Designing a minibinder for a Sphingobacteriaceae plasmid stabilization protein

Target sequence: MKLEVRWTPNAEQTFDVIYQFVLEQWGFEIAENLKLKILKTLDQISEQPFLFQESSLKDVRKAVISKYTSLFYEVLENHILLVFFWDNRQQPIF

Starting binder: QRSRELELFLFQRRRGGRTRALPVMVIRDLETGERQFMVQYRSNNGPVRIDAEEVVERMRGMTIEEIERYLQELFDRLQ

Co-folded model of the target and the binder:
Amino acid sequence: MKLEVRWTPNAEQTFDVIYQFVLEQWGFEIAENLKLKILKTLDQISEQPFLFQESSLKDVRKAVISKYTSLFYEVLENHILLVFFWDNRQQPIF
Amino acid sequence: QRSRELELFLFQRRRGGRTRALPVMVIRDLETGERQFMVQYRSNNGPVRIDAEEVVERMRGMTIEEIERYLQELFDRLQ
């Protein structure tokens, strides 16, 4: 069963920050490759919602997209909710 | 449906080929009221220059309005 994927405003904004930094640092081809990898991961999650492990945030799972990028998402009754994207090189959170 | 509230503070500046960003996520558990923080600073023209643990500790006692003001001042200093 394939669940619909829905984006929150926070997911959109945090994706844009990461995408823009990759675009500016390494150019269009590398930024687009990151985007394609994200889309592939979203397809995996839509088909296998529990594929990735839970994070320290209650009911939020963490999908590692690349060495430097992770996606935080929730599995809800009828859809997948993307909560935010985050750079893996960031400082610890509480 | 939701058990938490998220507040994203995003400070960024793009000028003359330089890009800097300070994204901060404040996460509040709506059942307990407890808060968690995620802090990142990025610049395409220099090393990372923040102590995220120190920033988190300062934010713990602040209201959302105080956090926004603190982060704005921090971002301005990180030129």

All structures and binding effects described here are model predictions, not experimental findings.

1. Judged against the starting baseline, V24A with E53R was predicted to diminish binding greatly. Binder V24, on strand 2, had only grazed target W86, and E53, on helix 1, had grazed target F94. The variant could not be placed reliably on the target, and such faint contacts did not explain why.

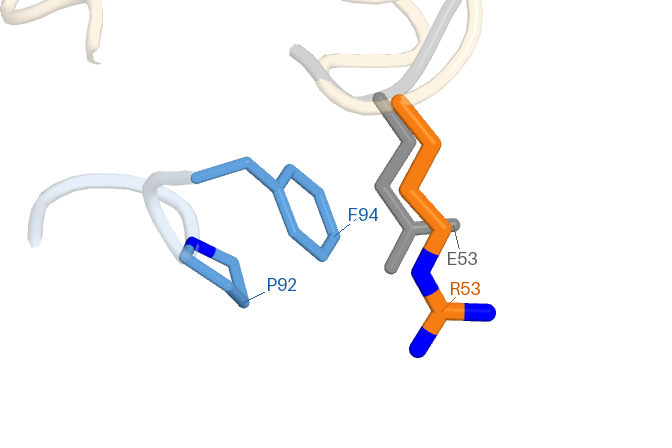
E53R near target P92 and F94, overlaid on the earlier pose, with the old side chain gray, the new one orange and target residues blue. Here and below, any dashes link polar atoms that lie close in one sampled model; the text follows the consensus of the predictions, so the two can differ.

2. L6Y with M38Y was expected to lower affinity sharply. Binder L6, on strand 1, had rested against target V83 and F84, while M38, on strand 3, had nestled among target F72, F84, W86 and I93. No dependable pose emerged. A rigid tyrosine may not fit where flexible methionine did, though this step could not separate the two mutations.

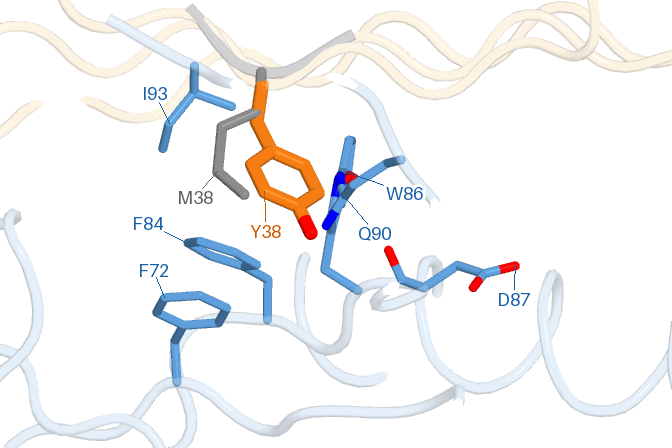
M38Y overlaid on the earlier pose, among target F72, F84, W86 and I93.

3. Set against the baseline, the R14K and R42F variant showed superior predicted binding. In a binder loop, R42 had touched target F21 and formed a salt bridge with D87. Phenylalanine kept both neighbors and added target V17 and I18. On strand 1, K14 lost the arginine's contacts with target Q20 and E24. Covering more hydrophobic surface plausibly outweighed the two lost salt bridges, and both mutations entered the baseline.

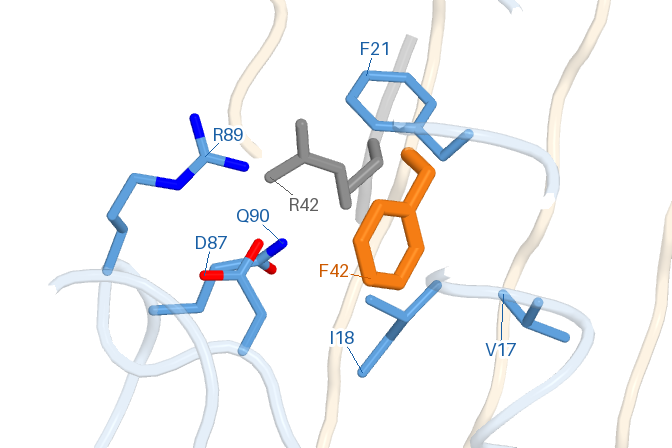
R42F beside target V17, I18, F21 and D87.

4. Swapping in P23Q gave a weaker predicted binder. Proline, on strand 2, had just brushed target W86, whereas glutamine lay against both T14 and W86. However, binder L6 lost target F84 and binder Q36 lost target F94. Proline may have held a backbone shape that served those other contacts, and it stayed.

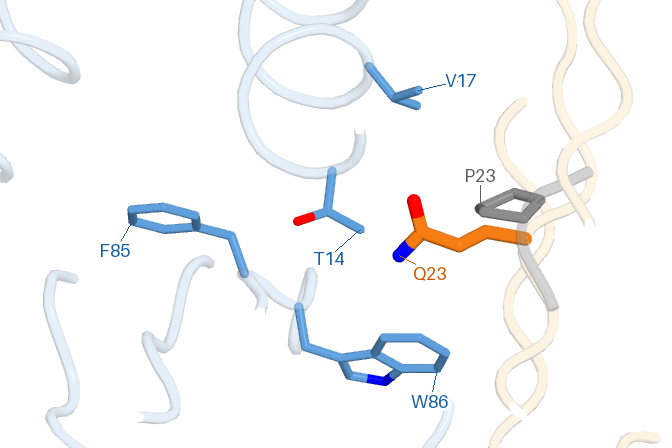
P23Q near target T14, V17 and W86.

5. Q1I, R18L and A21L together appeared detrimental to modelled binding. Binder position 1 made no lasting contact either way. On strand 2, L18 gave up a faint contact with target E24, and L21 reached target F21. Meanwhile binder F42 lost target V17, so the larger leucine may have disturbed a neighboring fit. None of the three was kept.

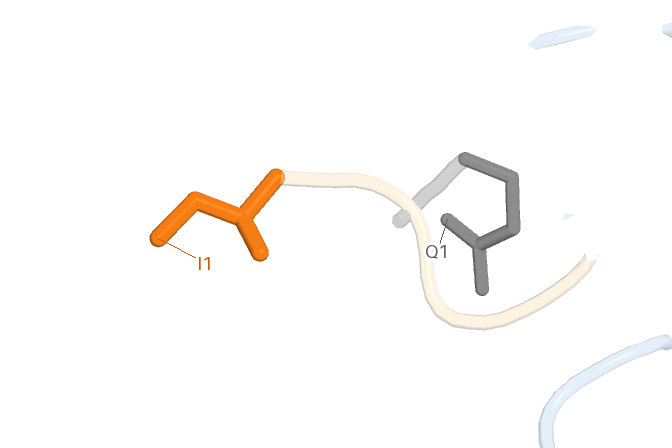
Q1I, with the old binder overlaid on the new pose and no target residue close enough to draw.

6. Next came Q1M, N44T and E53D, and the predicted call was essentially no change in binding. Binder position 1 remained free. Loop residue 44 traded a hydrogen bond to target E24 for packing against F21. The shorter D53 no longer reached target F94, and binder F37 lost its backbone hydrogen bond to that residue, although M38 picked up a contact there. Gains and losses may have offset each other, and the baseline stood.

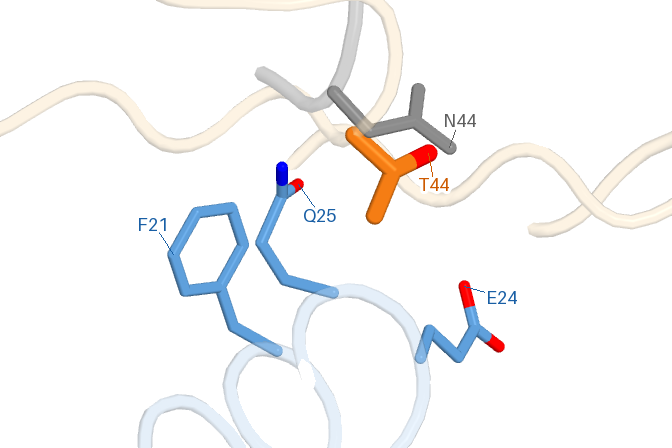
N44T near target F21, E24 and Q25.

7. Compared with the baseline, F42Y conferred diminished predicted binding. Tyrosine retained target V17, F21 and D87 but lost I18. The only addition was a hydroxyl group, which suggested that this hydrophobic patch preferred a wholly nonpolar ring. The binder kept F42.

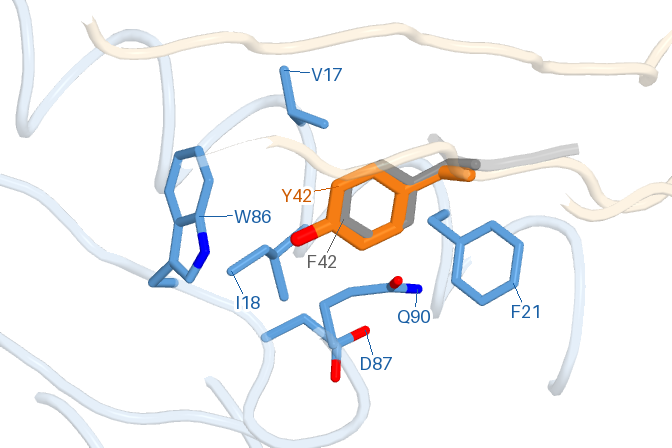
F42Y beside target V17, I18, F21 and D87.

8. M25I with Q72R was expected to leave affinity about intact. On binder strand 2, methionine had touched target N10 and F84, while isoleucine touched F84 and W86. Either hydrophobic side chain seemed adequate against this aromatic surface. Binder position 72, on helix 2, had no steady contact before or after. Neither mutation was carried forward.

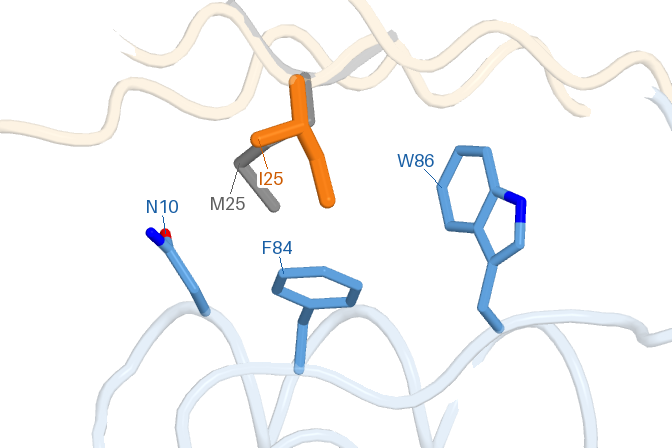
M25I near target N10, F84 and W86.

9. The S3T, L6Y and Q36K variant was set against the baseline, and its predicted binding proved superior. Binder Y6 kept leucine's contact with target F84, added V83 and hydrogen-bonded to E74, suiting a spot where hydrophobic residues adjoin an acid. Position 3 stayed free, and K36, on strand 3, lay against target I93 and F94 as glutamine had. Y6 was the likeliest contributor, though it was not tested alone. Its acceptance here also pointed to M38Y as the trouble in step 2. All three mutations joined the baseline.

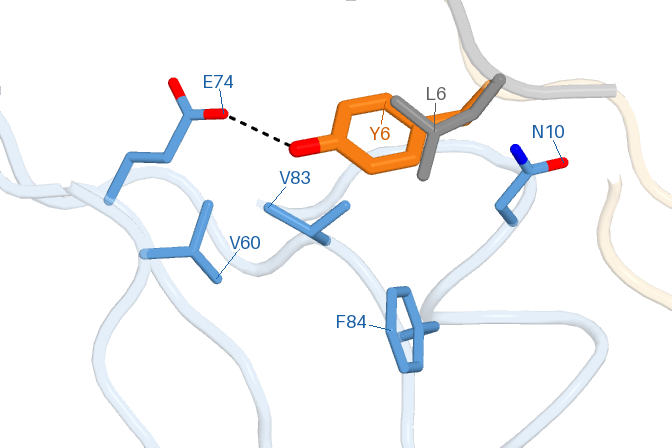
L6Y beside target E74, V83 and F84.

10. With L10T and A52R swapped in, the design ended up a much weaker predicted binder. On strand 1, the smaller, more polar T10 lost leucine's contact with target V17. On helix 1, R52 kept target Q91 and hydrogen-bonded to the P92 backbone, but lost alanine's contact with F94. A salt bridge that binder K14 made with target E24 in the baseline also vanished. The lost hydrophobic packing may have cost more than the new bond repaid, and both mutations were dropped.

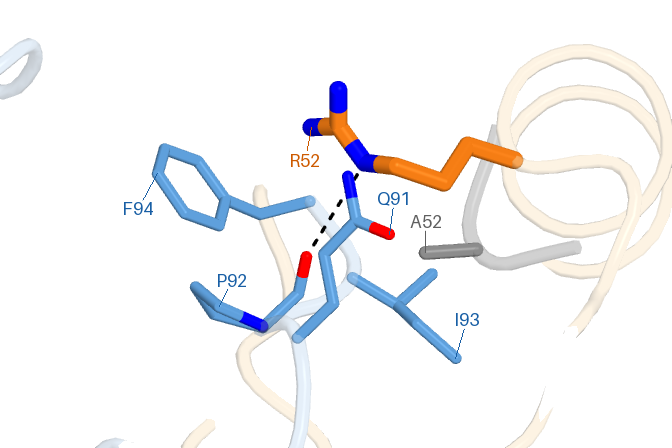
A52R near target Q91, P92 and F94, with the old binder overlaid on the new pose.

11. A21K with I27V, both on strand 2, appeared highly detrimental to modelled binding. Binder K21 only skimmed target D16 and V17. V27, one carbon shorter than isoleucine, lost target L57 and F84, suggesting that reach mattered there. The binder's Y6 hydrogen bond, K14 salt bridge and F42 contact with target I18 also disappeared. Either mutation could have been responsible, and neither was kept.

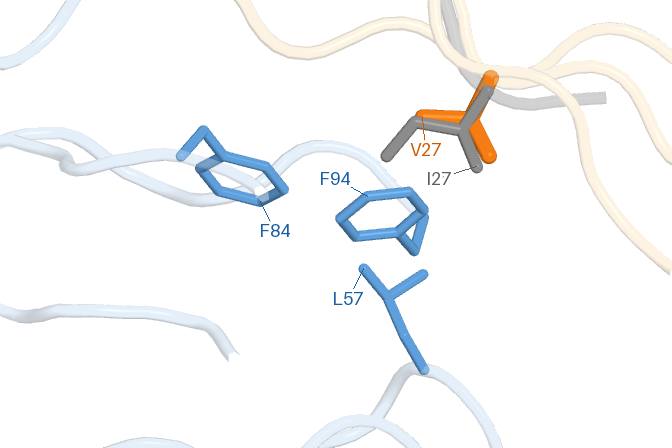
I27V near target L57, F84 and F94.

12. For L8F with N44L, the predicted call was reduced binding. On binder strand 1, F8 touched the same target residues as leucine, N10, Q13 and T14, so the larger ring found no new partner on this polar stretch. L44 grazed only target Q25, where asparagine had also grazed F21 and E24. Binder K14 lost its salt bridge too. These shifts singled out no clear cause, and the baseline stood.

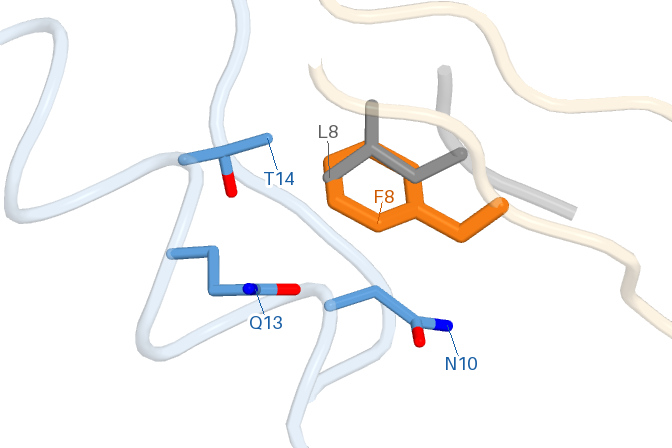
L8F against target N10, Q13 and T14.

13. Judged against the baseline, Q40T conferred improved predicted binding. Glutamine, in the loop after binder strand 3, had touched target W86 and Q90 and hydrogen-bonded to the D87 backbone. Threonine kept only W86, but binder P23 and M25 now also met that tryptophan, and T19 reached target F21. The shorter side chain may have let strand 2 settle closer. T40 entered the baseline.

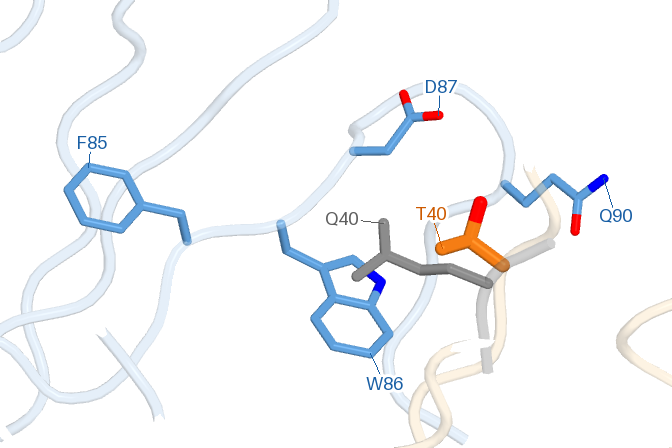
Q40T beside target W86, D87 and Q90.

14. Y6L with F37Y was expected to lower affinity substantially. Binder L6 held target V83 but lost F84. On strand 3, Y37 lost the backbone hydrogen bond to target F94 and only brushed I93 and F94. Farther away, binder T19 lost target F21 and E24, hinting at a wider shift. The mutations' separate effects were unclear, and both were discarded.

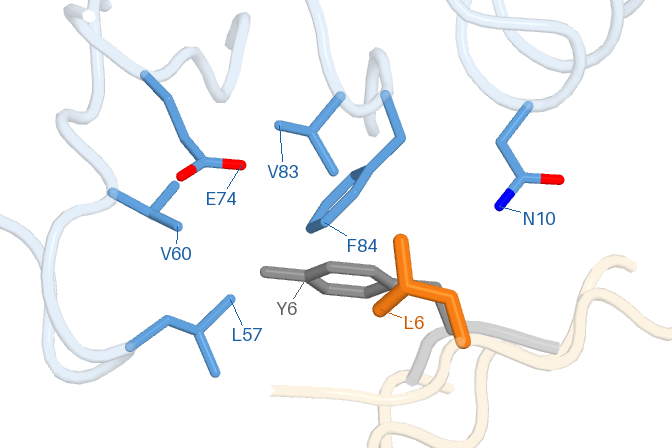
Y6L near target E74, V83 and F84.

15. The R49K and E53K variant was about indistinguishable from the baseline in predicted binding. Binder loop position 49 made no steady contact with either residue. K53 lay against target F94 as glutamate had, so the sign of the charge seemed to matter little there. The baseline was retained.

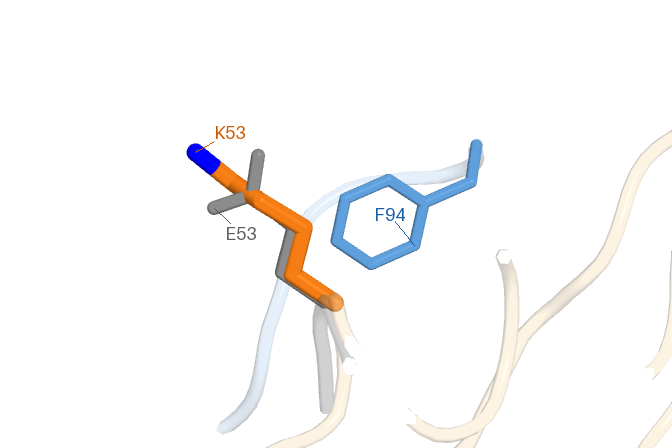
E53K beside target F94.

16. Swapping in F37L alone produced a far weaker predicted binder. As with tyrosine, the backbone hydrogen bond to target F94 disappeared, and binder T19 lost target F21 and E24. That bond had also gone in step 6 without a net penalty, so its loss was probably not the whole explanation. Phenylalanine may have supported the binder's own sheet in a way leucine could not, and it stayed.

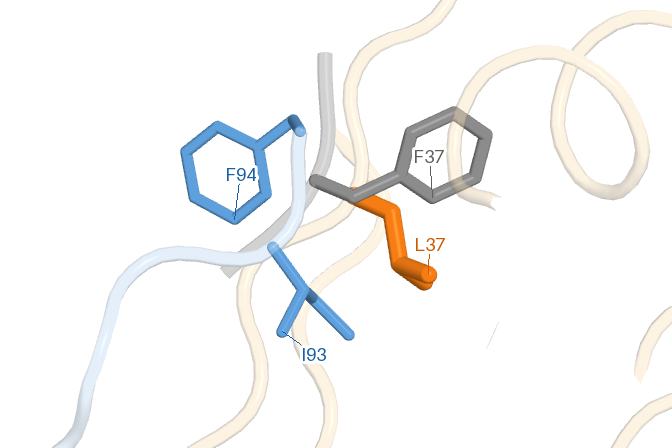
F37L near target I93 and F94.

The best design was the one from step 13, carrying S3T, L6Y, R14K, Q36K, Q40T and R42F. It had a confidently modelled interface and was predicted to bind far better than the starting binder.

Final binder: QRTREYELFLFQRKRGGRTRALPVMVIRDLETGERKFMVTYFSNNGPVRIDAEEVVERMRGMTIEEIERYLQELFDRLQ

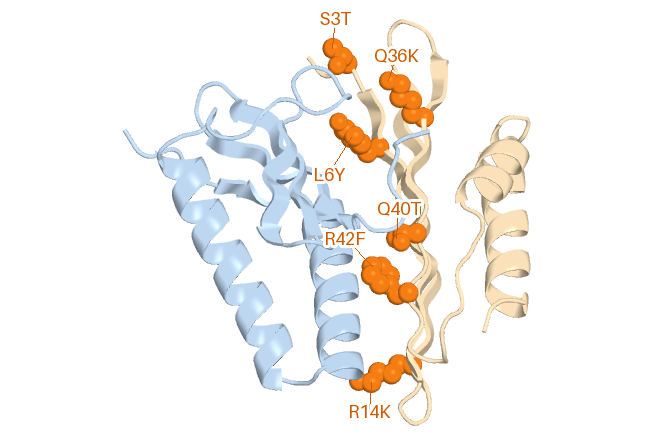
The final complex, with the target pale blue, the binder pale orange and side chains that differ from the start as orange spheres.

The predictions favored a largely hydrophobic binder face covering three target regions. At the helix bearing target V17, I18 and F21, they favored a nonpolar aromatic ring at binder position 42, supported by L10. Around target F84 and W86, they favored flexible M38, methionine or isoleucine at 25, P23 and a compact T40, flanked by Y6 and I27. At target F94, they favored F37 for backbone pairing and a small A52, while position 53 tolerated either charge.

The clearest mutations to avoid, each tested alone, were F37L, F42Y and P23Q. Evidence from combined mutations also argued against tyrosine at binder position 37 or 38, shorter side chains at 10 or 27, and larger ones at 21 or 52. Overall, the predictions favored side chains that fitted without displacing their neighbors, even at the price of a salt bridge or hydrogen bond.